Interviewer: What surface does this nanobody cover on its target, follicle cell protein 3C-1 from Anopheles? Here are the sequences, numbered sequentially rather than by an antibody scheme.

Target: MADLQRNSITNVPCTCAIFLTGQFNRFNRTEQPKGNPGIQLELMQHFPCTTSGNKQCSNKCLDAIVKHLPNSQNVICATIDRDCFRERAYLFYQNCTPRWVNSNISAGKEFCCQNDEPMRCNLMAELIRQSLRETTATNTTDTSSEQDISVER

Starting binder: QVQLQESGGGLVQAGGSLRLSCAVSGSIYSIFSADWYRQAPGKQRELVASLASDGSTKYADSVKGRFTITRDNAKNTVYLQMNSLKPEDTAVYYCHALLQNRPRLNRFKLYWGQGTQVTVSS

Designer: It covers a strand running from target G38 to E42, the loop residues at either end, and a neighboring, largely helical patch that includes K67, H68, L69 and T79. Every structure here is a model, and every gain, loss or tie is computed rather than measured.

The binder's CDR3 lies along that strand, pairing backbone to backbone through N106, F108 and L110, while its side chains rest on the surrounding surface. Binder F32, S33 and D35 in CDR1, S50 in CDR2 and L98 in CDR3 meet target K67, H68 and L69.

Interviewer: What happens with R107N, in the binder's CDR3?

Designer: It ranks far worse than the starting design. Arginine lies against target Q40, whereas the asparagine candidate has no reliable binding arrangement. The shorter side chain may lack the reach to cover Q40.

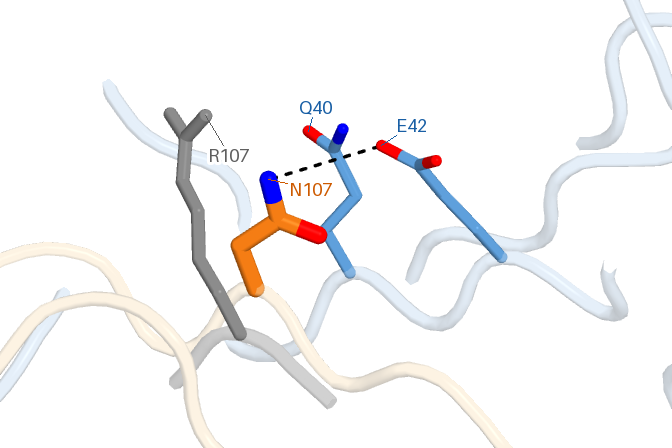
R107N near target Q40 and E42, with the old side chain gray, the new one orange and target residues blue. Dashes in these pictures mark polar contacts in a single prediction; the description keeps to bonds found in a majority of the models.

Interviewer: And L110F, further along CDR3?

Designer: That is predicted to diminish binding sharply. Leucine nestles against target L43 and H68 while its backbone hydrogen-bonds to E42. With phenylalanine, the binder's placement becomes uncertain. The ring is hydrophobic too, but its shape may not suit this space.

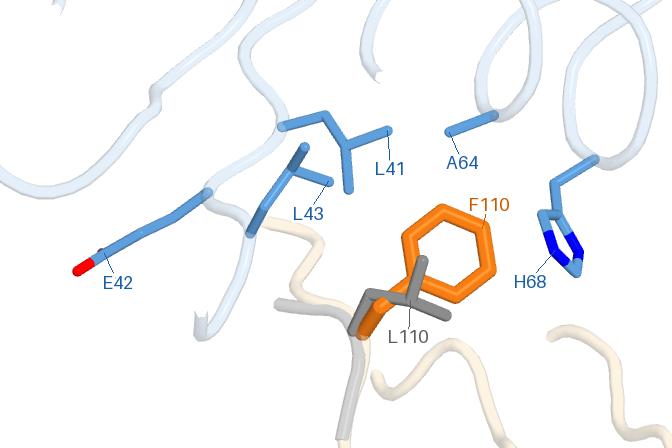
L110F, overlaid on the earlier pose, with target L41, L43 and H68.

Interviewer: How does F32L, in CDR1, fare?

Designer: It outperforms the starting design in silico and becomes the working design. Phenylalanine touches target L69, while leucine makes no consistent target contact. Binder S50 also loses its hydrogen bond to target K67. Those losses don't explain the gain, though they suggest neither contact is essential.

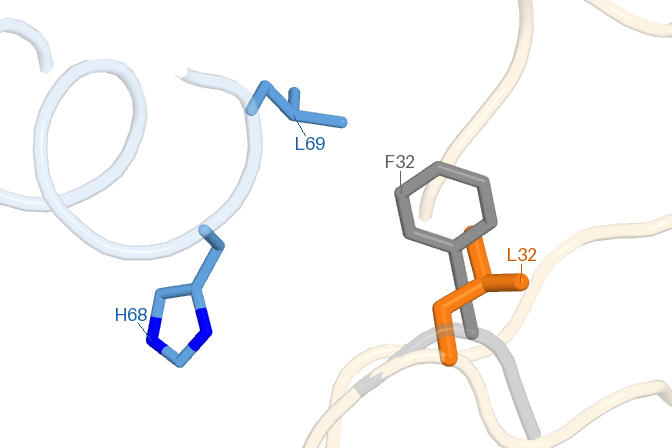
F32L beside target H68 and L69.

Interviewer: With L32 in place, what does D35R do?

Designer: It is predicted to be severely damaging. Binder D35 forms a salt bridge with target K67, and the arginine candidate yields no dependable complex. Reversing the charge puts two positive groups near each other, so repulsion plausibly replaces attraction.

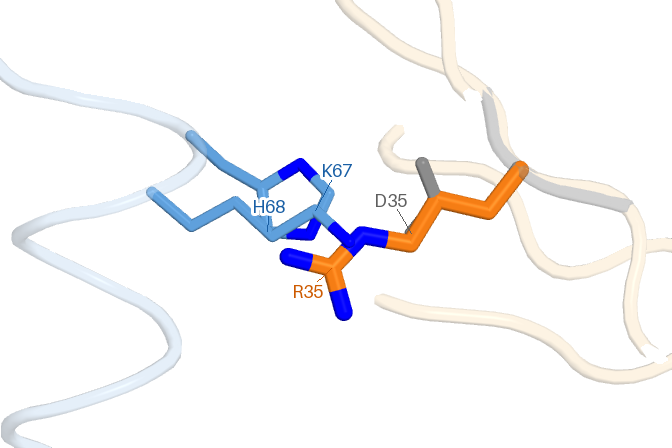
D35R, overlaid on the earlier pose, near target K67 and H68.

Interviewer: What about S33G, also in CDR1?

Designer: It underperforms the working design by a wide margin in silico. Serine hydrogen-bonds to target H68; with glycine, it is unclear how the binder sits. Glycine has no hydroxyl and makes the backbone more flexible, and either change could be responsible.

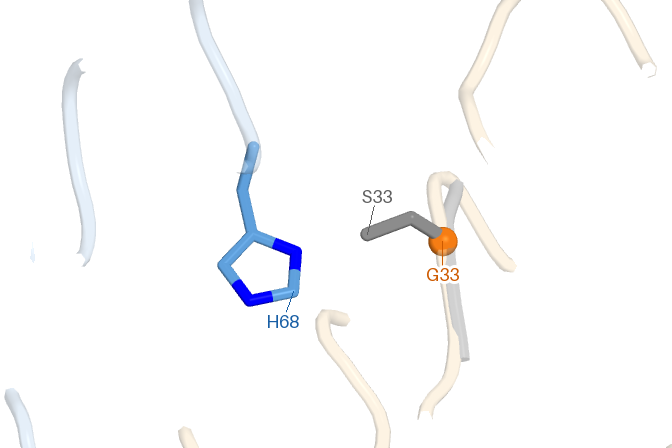
S33G, overlaid on the earlier pose, beside target H68.

Interviewer: How does L110M compare?

Designer: It ranks much worse. Leucine's contacts with target L43 and H68 give way to an unsettled model. Methionine is similar in size but unbranched and more flexible, so it may fill the space less snugly.

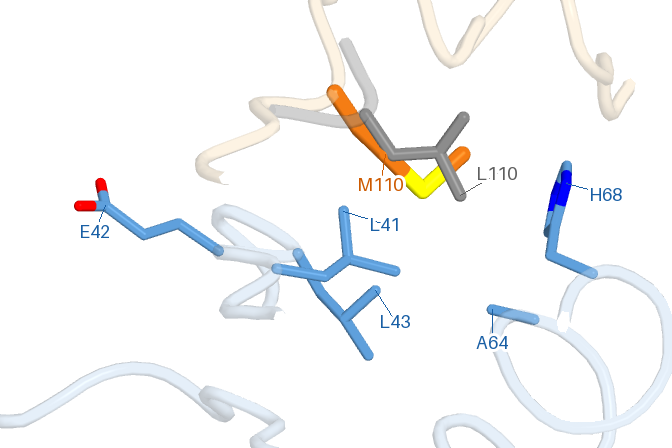
L110M among target L41, L43, A64 and H68.

Interviewer: And the isomer of leucine, L110I?

Designer: Predicted binding drops steeply, and no trustworthy arrangement emerges. Isoleucine branches right beside the backbone, which at this position pairs with target E42. That may place its bulk poorly for meeting L43 and H68.

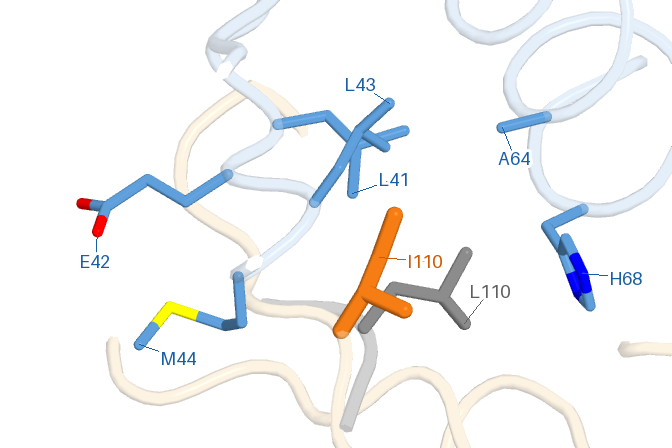
L110I, overlaid on the earlier pose, with target E42, L43 and H68.

Interviewer: What does L110H give?

Designer: A candidate that ranks far below the working design, with no clear placement on the target. Histidine offers a flat, polar ring where leucine presents a nonpolar fork to target L43 and H68, which is probably a poor match.

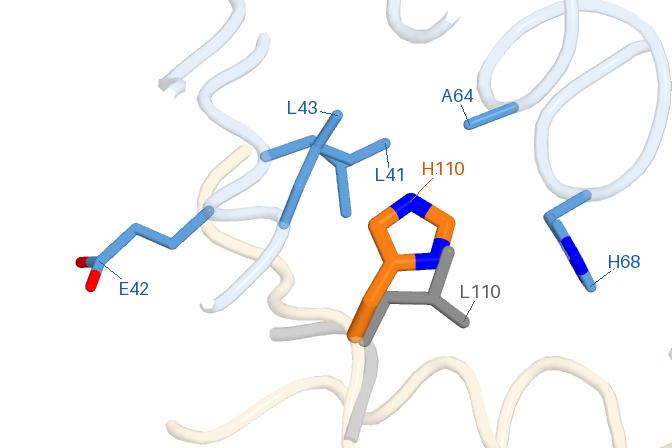
L110H, overlaid on the earlier pose, with target L41, L43 and H68.

Interviewer: Back at binder position 107, how does R107S do?

Designer: It underperforms badly in silico. Arginine's contact with target Q40 cannot be traced to any replacement, because the whole arrangement becomes doubtful. Serine and asparagine are both short, which strengthens the inference that length matters here.

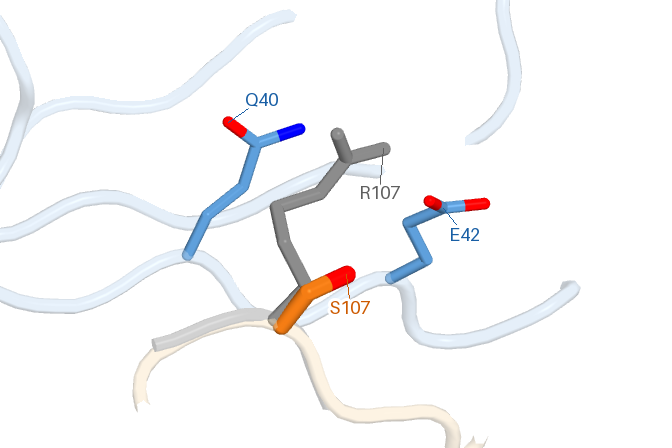
R107S near target Q40 and E42.

Interviewer: What is the outcome for L110E?

Designer: It ranks worse, though less drastically than the earlier substitutions there. Glutamate keeps the backbone bond to target E42 and the contact with L43, and adds a hydrogen bond to the backbone of M44, but no longer touches H68.

Elsewhere, binder L32, S33 and A52 gain packing against target L69, H68 and P70, respectively, while binder F108 leaves L69 and Y111 leaves M44. The new hydrogen bond may help hold the binder in place without making up for the lost CDR3 packing.

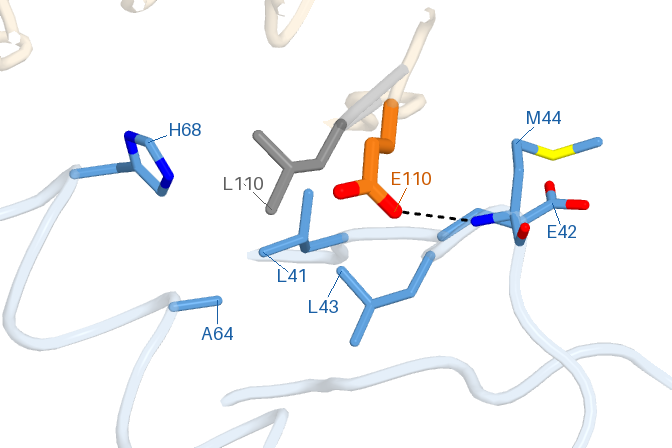
L110E with target E42, L43, M44 and H68.

Interviewer: What about F108L, in the middle of the paired stretch of CDR3?

Designer: It is predicted to be highly damaging. Phenylalanine spans target I39, L41 and L69. Leucine retains the backbone bonds to Q40 and E42 and still touches L41 and L69, but misses I39.

Binder A52 now meets target P70, and S53 hydrogen-bonds to the backbone of H68. However, binder L98 loses H68, N106 loses its bond to P37, and Y111 loses M44. The smaller side chain seems to underfill a hydrophobic site and let the binder shift.

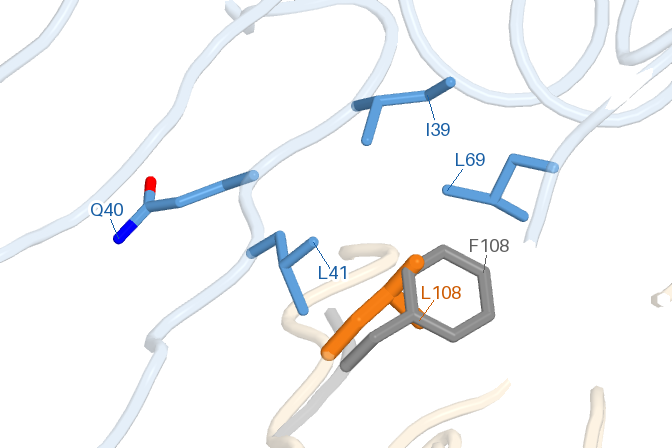
F108L among target I39, L41 and L69.

Interviewer: How does Y111F, in CDR3, turn out?

Designer: It is predicted to boost binding, so it joins F32L in the working design. Both rings lie against target M44, and the contacts alone don't account for the difference. Removing the hydroxyl may simply give methionine a more hydrophobic neighbor.

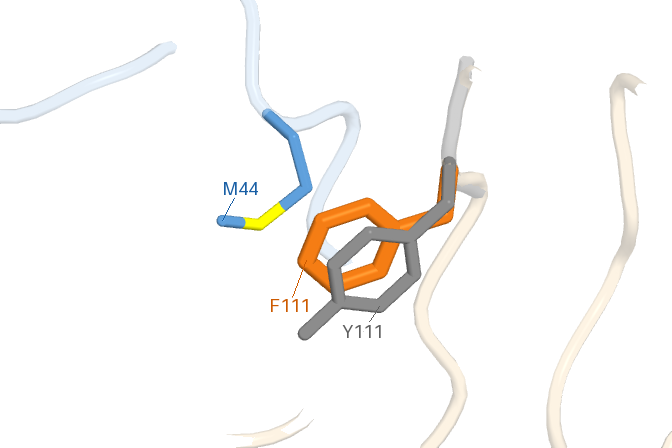
Y111F beside target M44.

Interviewer: On that background, what does F108W do?

Designer: It underperforms the working design in silico. Tryptophan preserves the backbone pairing and the contacts with target I39 and L41, but touches H68 in place of L69. The larger ring apparently fits this hydrophobic site less well than phenylalanine.

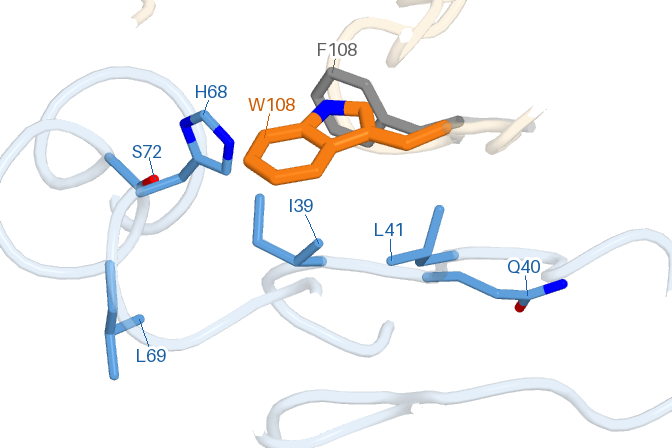
F108W with target I39, L41, H68 and L69.

Interviewer: And R107Q?

Designer: It is predicted to be tolerated, ranking about level, so the working design keeps arginine. Glutamine only grazes target Q40, which suggests that neither close packing there nor a positive charge is required. Its extra length over asparagine and serine may matter, although those candidates come from earlier backgrounds.

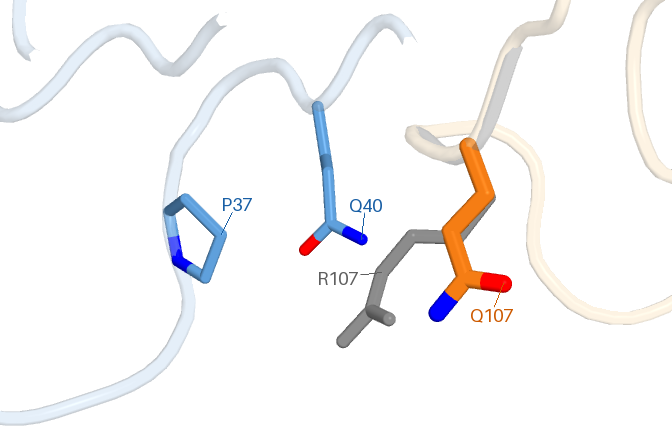
R107Q near target P37 and Q40.

Interviewer: What happens with N106I, its neighbor in CDR3?

Designer: It ranks far worse. Asparagine hydrogen-bonds to the backbone of target P37, pairs its own backbone with Q40, and rests on T79. The isoleucine candidate has no convincing bound arrangement. Its side chain cannot hydrogen-bond, and its branching may disturb this end of the pairing.

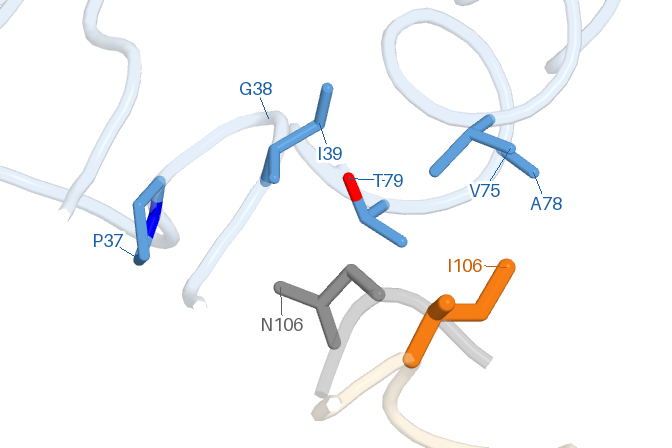
N106I among target P37, I39, V75 and T79.

Interviewer: How does L110Q fare?

Designer: It is predicted to diminish binding greatly, leaving the binder's position unresolved. A polar amide is probably a poor stand-in for leucine against target L43 and H68. Why the similarly shaped glutamate does less harm is unclear.

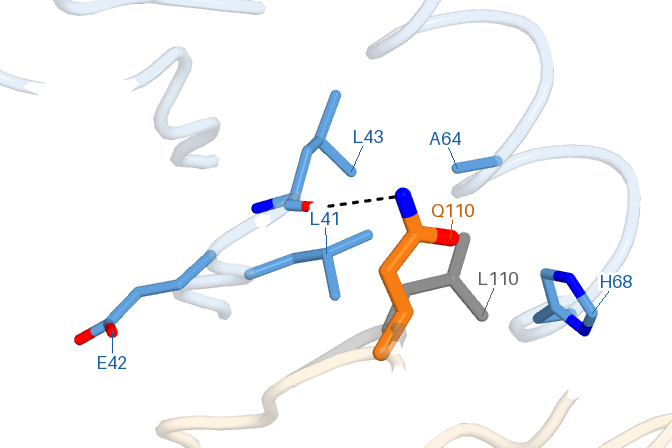
L110Q with target L41, L43, A64 and H68.

Interviewer: What about L110R?

Designer: It underperforms heavily in silico, and the model offers no credible replacement for leucine's contacts with target L43 and H68. Arginine may be too long for the space, and its positive charge may sit uncomfortably near target K67.

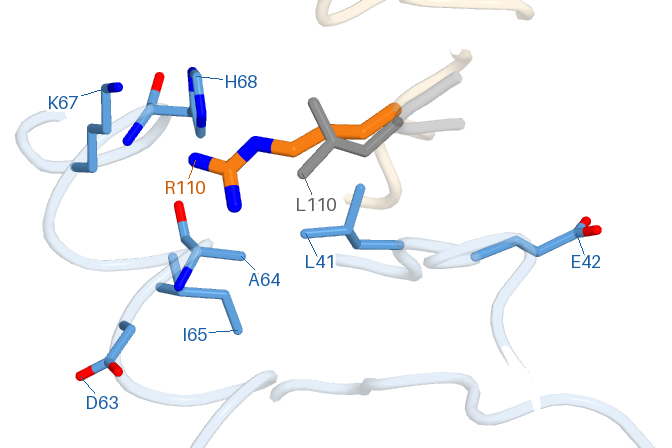
L110R, overlaid on the earlier pose, near target A64, K67 and H68.

Interviewer: And F108V?

Designer: It ranks much worse, with no stable placement predicted. Valine suits strands in general, but it is probably too short to bridge target I39, L41 and L69 as phenylalanine does.

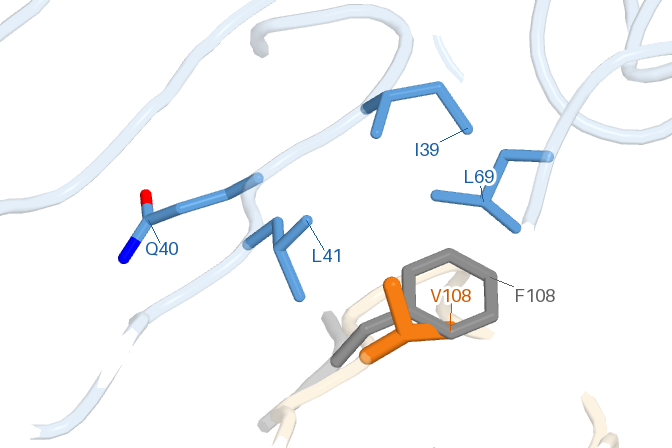
F108V among target I39, L41 and L69.

Interviewer: Which design comes out best overall?

Designer: The one carrying F32L and Y111F, which ranks far better than the start and has a confidently predicted interface. It retains the CDR3 pairing, and binder K109, though unchanged, now forms a salt bridge with target E42 as well as lying against it.

Its sequence is: QVQLQESGGGLVQAGGSLRLSCAVSGSIYSILSADWYRQAPGKQRELVASLASDGSTKYADSVKGRFTITRDNAKNTVYLQMNSLKPEDTAVYYCHALLQNRPRLNRFKLFWGQGTQVTVSS

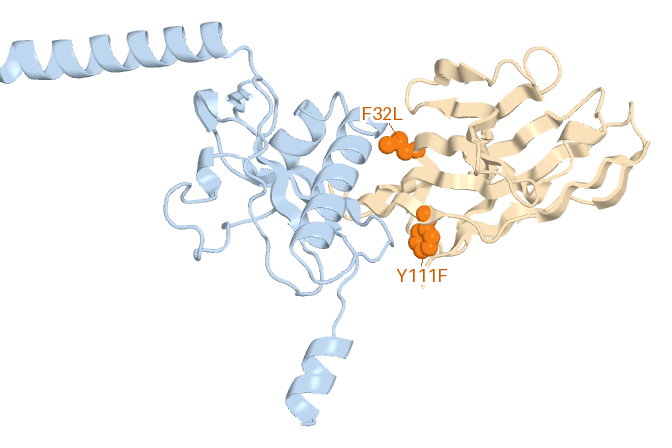
The final complex, with the target pale blue, the binder pale orange and the side chains that differ from the start as orange spheres.

Interviewer: So what does this target want from a binder?

Designer: The predictions favor a CDR3 that pairs with the backbone of target Q40 and E42 and carries closely fitted side chains. Binder position 108 does best with phenylalanine across target I39, L41 and L69, and position 110 with leucine against L43 and H68. Phenylalanine is preferred to tyrosine at 111, beside target M44, and leucine to phenylalanine at 32.

Around that hydrophobic center, they favor keeping the polar partners: binder N106 for the backbone of target P37, S33 for H68, and the acidic D35 for K67. Position 107 accepts a long polar side chain, either arginine or glutamine.

The changes they disfavor are a positive charge at 35, glycine at 33, isoleucine at 106, short side chains at 107, and smaller or larger ones at 108. At 110, even leucine's close relatives rank far worse, so shape appears to matter as much as hydrophobicity.